Engineer: The target is a bacterial IbrB-like domain-containing protein, or one domain of it: MPVLNVQMIPVEKIRANDYNPNKVATPEMKLLKHSIEEDGYTQPVVTFYDEEDDIYEIVDGFHRYTFAIKYFDLEEIPCTVIK

The starting design is a 93-residue minibinder: NRELRRVRRRFRRLLRIARRALRRLQHYHRHGGGSHHEIERLRQEFRRTLQDAALLIGDFAEDNPNMDPESQRLVRESKAQMREVLRGYWALL

How does it sit?

Analyst: Its second and third helices face the target. Binder L50, A54, M82 and L86 gather around the target's loop residue F72. Binder R47 and Q51 meet the loop at Y41, while W90 and L93 reach toward P78 and P44. Every structure and binding outcome here is computed, not measured.

Engineer: Binder L86 packs on target F72, and Y89 on target T42. I'm tempted to drop L86M with Y89W. Would I miss a better binder?

Analyst: No, drop it; predicted binding declines sharply, and no reliable pose emerges. A more flexible chain and a larger ring may fit poorly, though either could be responsible.

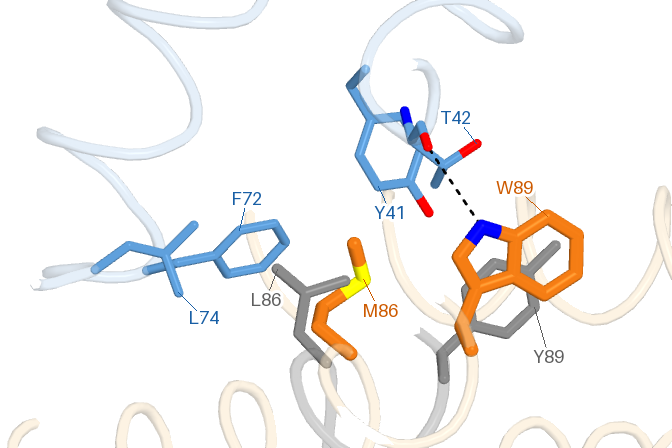
L86M and Y89W near target T42 and F72, with old side chains gray, new ones orange and target residues blue. The close-ups each come from a single predicted structure, whose polar contacts are dashed; some don't hold up in repeat predictions, and the text doesn't count them.

Engineer: Binder L50 rests on target F72, and L55 on target K33 and Y71. Estimate whether L50K with L55F improves, impairs or maintains binding.

Analyst: It likely impairs it severely. The binder's placement becomes uncertain. Lysine brings charge to a hydrophobic contact, and phenylalanine may crowd Y71.

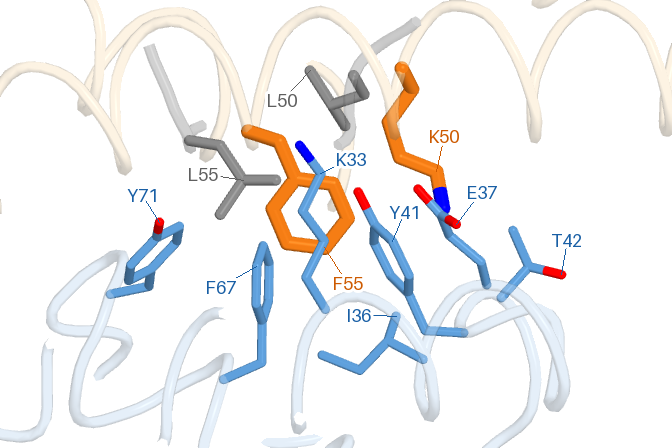
L50K and L55F near target K33, Y41, F67 and Y71.

Engineer: Binder R47 lies against target Y41 and T42, its backbone hydrogen-bonding to Y41. How would binding shift with R47M, plus L55E beside target K33 and Y71?

Analyst: It would likely weaken greatly, with no dependable pose. Glutamate could pair with K33, but losing leucine's hydrophobic surface may cost more. Methionine's part is unresolved.

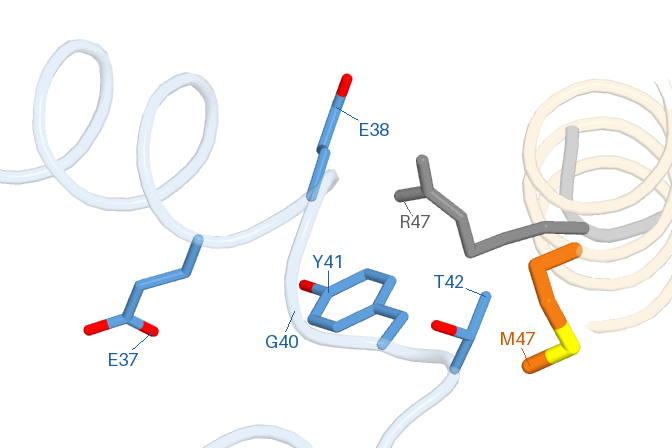
R47M near target G40, Y41 and T42.

Engineer: Binder Q51 packs on target Y41 and bonds to it through the backbone. Would Q51G, with L55V at the K33 and Y71 contact, count as affinity-maturing?

Analyst: Yes, predicted affinity improves, making this the baseline. G51 keeps the backbone bond, V55 adds target F67 to its contacts, and binder A54 reaches Y71. Smaller residues may let the helix settle closer, though neither earns the credit alone.

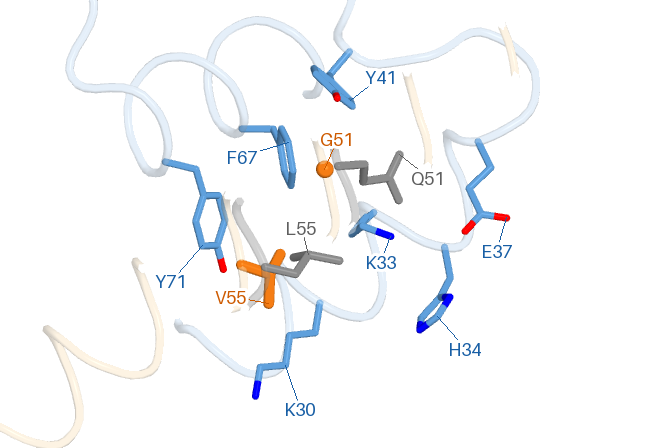
Q51G and L55V near target K33, Y41, F67 and Y71.

Engineer: Binder D52 has no steady contact. R83 packs on target F72 and L74 and hydrogen-bonds to F72's backbone. True or false: D52Y with R83F weakens binding.

Analyst: True, it is predicted to be weaker. Y52 and binder R47 both gain contacts with target I36 and E37. But F83 keeps only L74, and binder K79 loses its salt bridge to target D73. The gains apparently don't repay those losses.

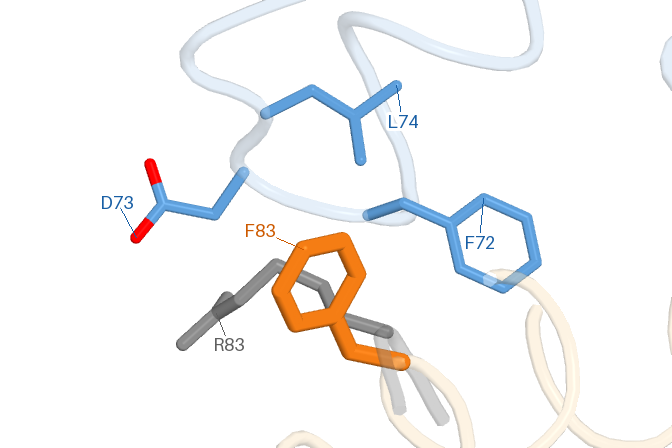
R83F near target F72, D73 and L74.

Engineer: Binder V55 touches target K33, F67 and Y71, and R83 sits against F72 and L74. Would skipping V55H with R83L mean missing a better binder?

Analyst: No, expected binding falls steeply, and the model finds no convincing arrangement. Histidine may be too bulky and polar for valine's place, and leucine cannot make arginine's side-chain hydrogen bond.

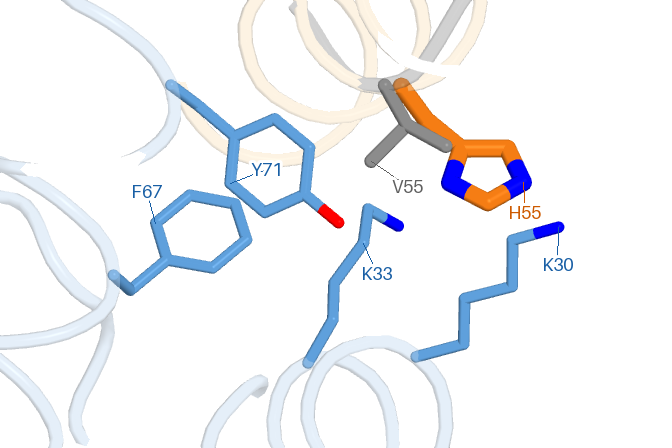
V55H, overlaid on the baseline's pose, near target K33, F67 and Y71.

Engineer: Binder K79 forms a salt bridge with target D73, and M82 packs on F72. What's your estimate for K79A with M82D?

Analyst: It likely impairs binding badly, leaving no trustworthy pose. Alanine removes the charge pair, while aspartate puts negative charge near an aromatic ring and the acidic D73. Both could hurt.

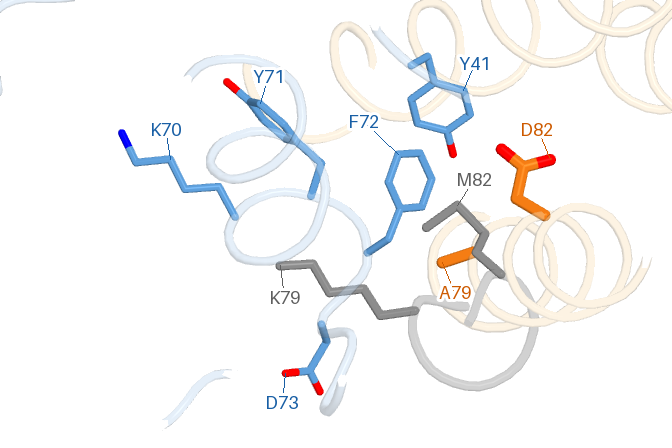
K79A and M82D near target Y71, F72 and D73.

Engineer: Binder L50 and R83 both touch target F72. How would binding respond to L50I with R83N?

Analyst: It would probably weaken a great deal. No pose is well supported. Isoleucine branches closer to the backbone than leucine, and asparagine is much shorter than arginine, so either may miss F72.

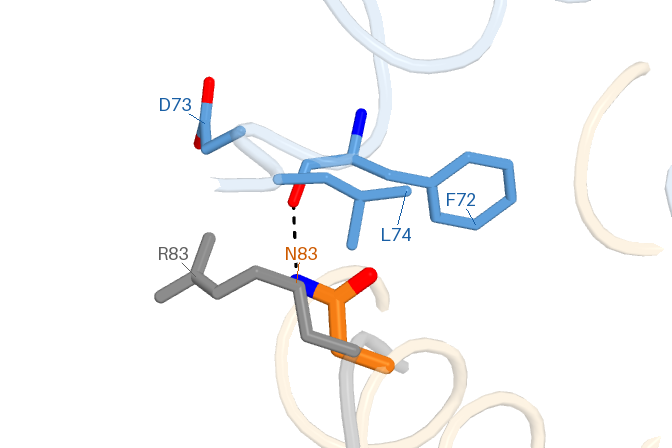
R83N near target F72, D73 and L74.

Engineer: In the baseline, binder F46 packs on target T42, and the terminal L93 on target P44. Would F46L with L93I mature affinity?

Analyst: No, predicted affinity erodes heavily. L46 only grazes Y41, and I93 hardly reaches T42. Both remain hydrophobic, which suggests that shape and reach matter here too.

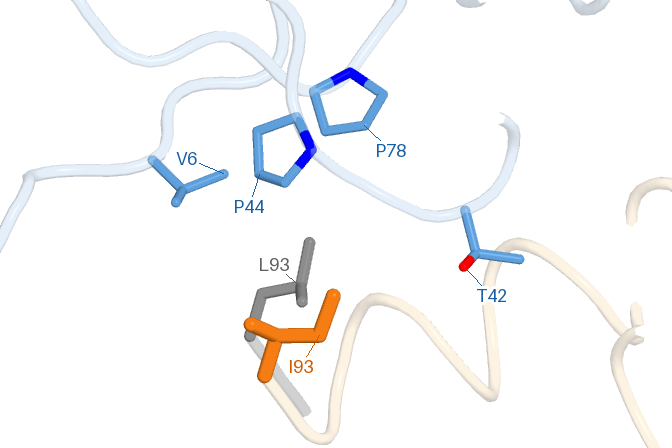
L93I near target V6, T42, P44 and P78.

Engineer: Binder Y89 leans on target T42, and L93 on P44. True or false: Y89W with L93T makes a weaker binder.

Analyst: True, much weaker in the prediction. W89 packs on and hydrogen-bonds to T42, which binder L86 now touches too. However, binder F46 and R47 lose their packing there, and T93 makes no lasting contact. Tryptophan may displace its neighbours, though neither design containing it tests it alone.

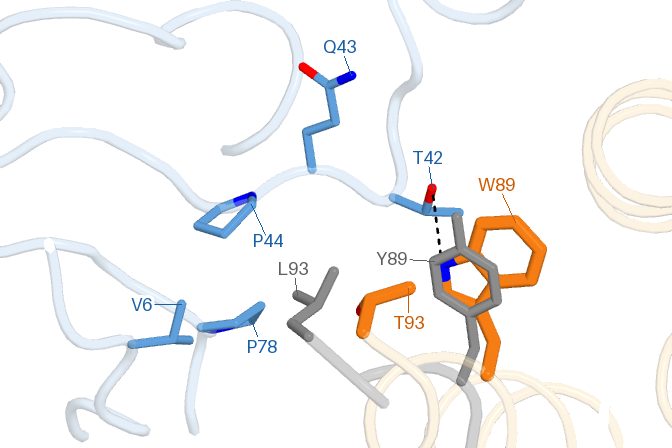
Y89W and L93T near target T42, P44 and P78.

Engineer: Binder R47 now packs on target G40 and T42, keeping its backbone bond to Y41, and M82 rests on F72. If I drop R47T with M82Q, do I miss a better binder?

Analyst: Yes, keep it; it is predicted to bind better and becomes the baseline. T47 retains the backbone bond, packs on Y41 and T42, and hydrogen-bonds to T42. Q82 still covers F72 and bonds to target Y71's backbone. Binder L86 gains target L74, and L93 gains P78. Together these seem to outweigh lost contacts, including binder A54's with Y71 and R83's bond to F72.

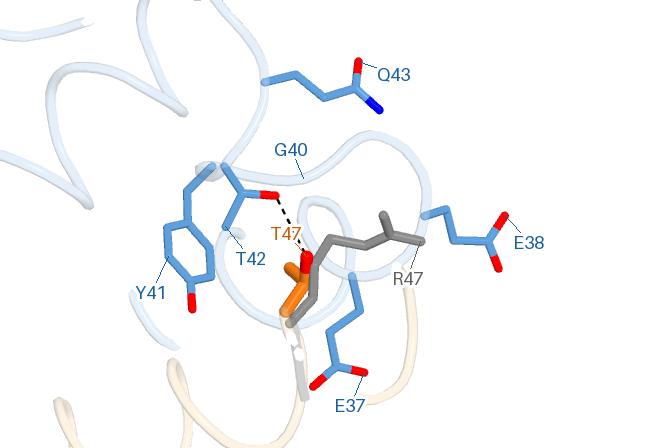
R47T near target G40, Y41 and T42.

Engineer: Binder F11 in the first helix and E84 in the third make no steady target contact. Does F11Q with E84A improve, impair or maintain binding?

Analyst: It likely maintains it. Neither replacement engages the target, which probably explains the flat result. The baseline stays.

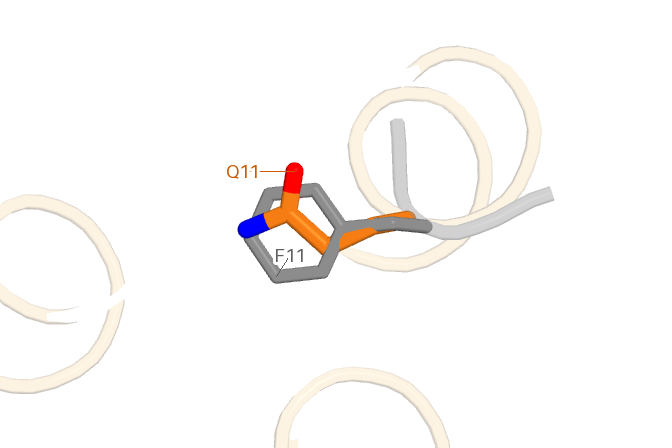
F11Q, with no target residue close enough to draw.

Engineer: Binder G51 bonds to target Y41 through its backbone. R83 now packs on F72 and L74 and forms a salt bridge with D73. What would G51S with R83P do?

Analyst: Binding would likely weaken drastically, and the pose becomes unreliable. Proline removes the charge and tends to disrupt helices. Serine might also obstruct a close approach to Y41.

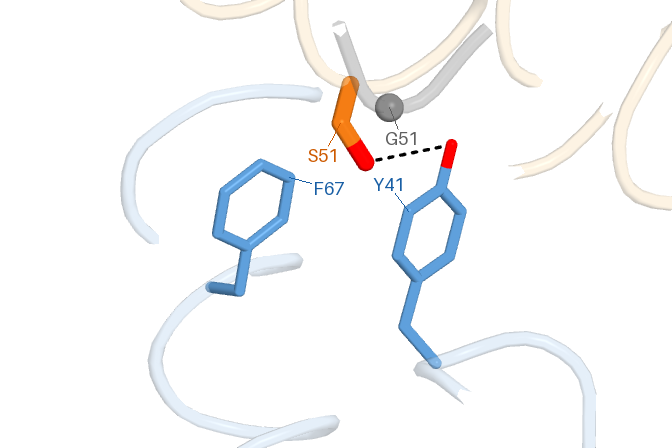
G51S near target Y41 and F67.

Engineer: Binder T47 engages target Y41 and T42, while Q82 packs on F72 and bonds to Y71's backbone. Is T47N with Q82I affinity-maturing?

Analyst: No, computed affinity drops far. N47 keeps only the T42 hydrogen bond, and I82 only the F72 packing. Binder K79 picks up Y71 and F72, but L50 loses F72, and V55 loses F67 and Y71. The second helix appears to be seated less well.

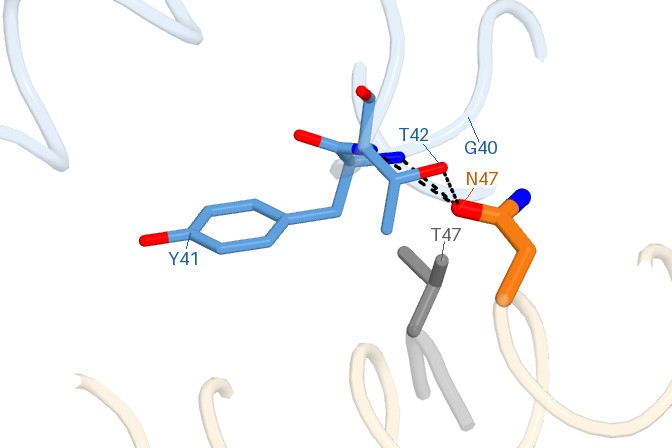
T47N near target G40, Y41 and T42.

Engineer: The binder's own L74 and R87, both in the third helix, lack steady target contacts. True or false: L74K with R87L weakens binding.

Analyst: False, it is predicted to bind more strongly, so both carry into the baseline. Neither new residue holds the target, and binder R83 loses its packing on F72. The contacts don't explain this gain.

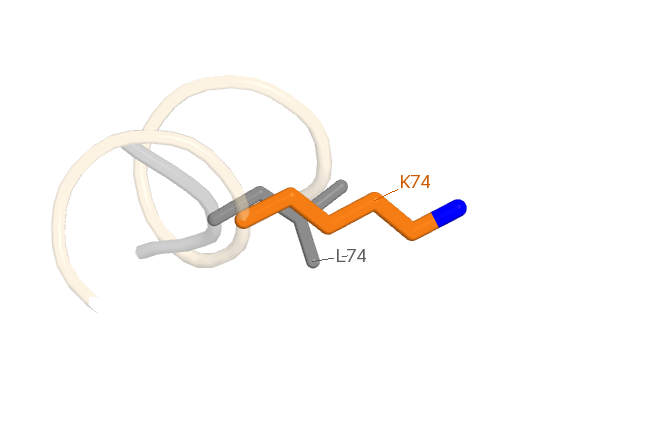
Binder L74K, with no target residue near enough to show.

Engineer: Binder R48 only brushes target E38, and R83 now just skims F72, D73 and L74. Would discarding R48Q with R83G cost me a better binder?

Analyst: No, predicted binding declines sharply, with no credible pose. Glycine may loosen the helix, and removing both arginines could reduce attraction to the target's acidic E38 and D73.

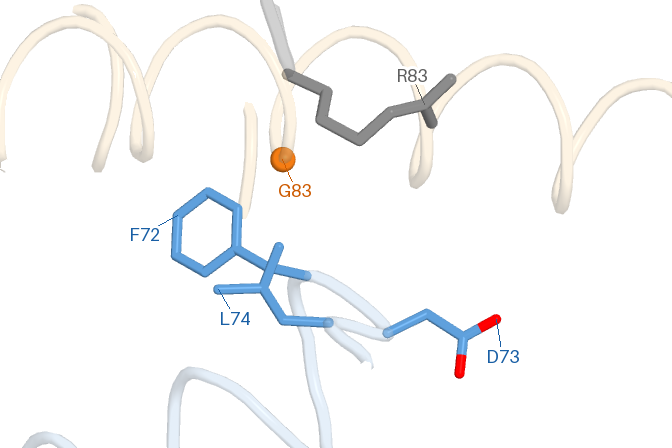
R83G near target F72, D73 and L74.

Engineer: Binder F46 packs on target T42, and L50 on F72. Estimate the effect of F46S with L50M.

Analyst: It likely impairs binding greatly, and the model cannot place the binder with confidence. Serine gives up the ring's broad surface, while methionine may not reproduce leucine's fit.

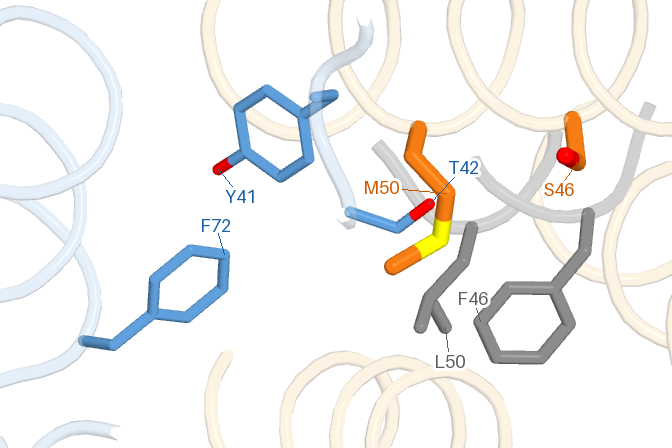
F46S and L50M near target Y41, T42 and F72.

Engineer: Binder T47 packs on and bonds to target Y41 and T42, while E84 has no steady contact. How would T47K with E84H shift binding?

Analyst: It would likely weaken. K47 keeps the packing and backbone bond and adds G40, but lacks the hydrogen bond to T42. H84 stays out of contact, so that missing bond is a plausible cause. Asparagine kept it in another poorer design, though, so threonine's shape probably matters too.

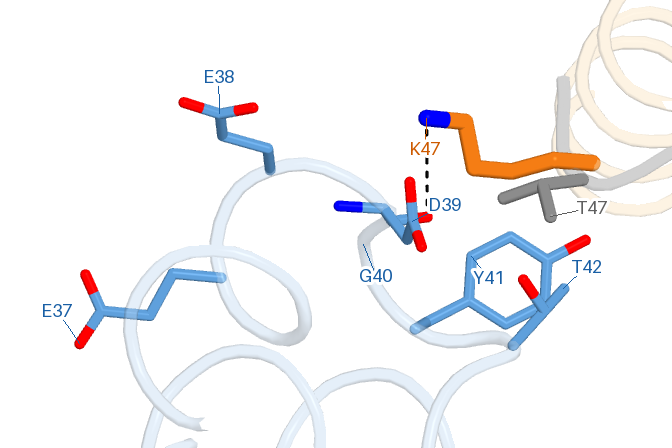
T47K near target G40, Y41 and T42.

Engineer: Which design comes out best?

Analyst: The one carrying R47T, Q51G, L55V, L74K, M82Q and R87L. It has a confidently modelled interface and is predicted to bind far better than the start: NRELRRVRRRFRRLLRIARRALRRLQHYHRHGGGSHHEIERLRQEFTRTLGDAAVLIGDFAEDNPNMDPESQRKVRESKAQQREVLLGYWALL

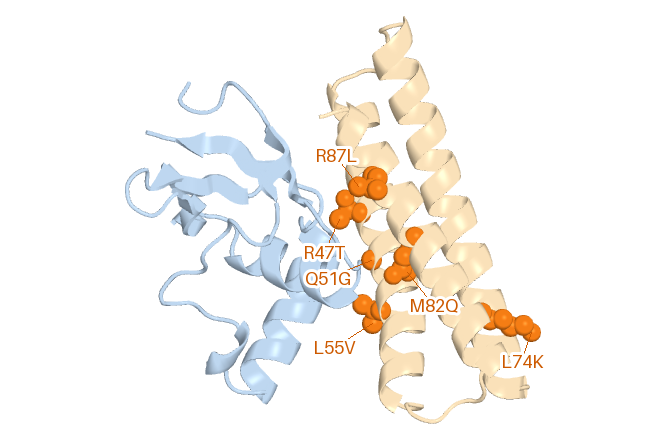
The final complex, with the target pale blue, the binder pale orange and the changed side chains as orange spheres.

Engineer: What does this target want from a binder?

Analyst: The predictions favor hydrophobic cover for target F72 from binder L50, A54 and L86, with Q82 both packing there and bonding to Y71's backbone. At target Y41 and T42, they favor a compact threonine at binder 47 and glycine at 51, with aromatic F46 and Y89 against T42. Small, hydrophobic V55 suits target F67 and Y71, while binder D59 hydrogen-bonds to Y71. Binder W90 spans target M8, L74, I77 and P78 and bonds to T42's backbone, and L93 covers V6, P44 and P78.

They argue against charge at binder 50 or 82, bulky or charged residues at 55, tryptophan at 89, and even conservative swaps at 46, 50 and 93. Every design replacing R83 also fares worse, despite its faint final contact. Since all mutations come in pairs, these preferences for single positions remain inferences.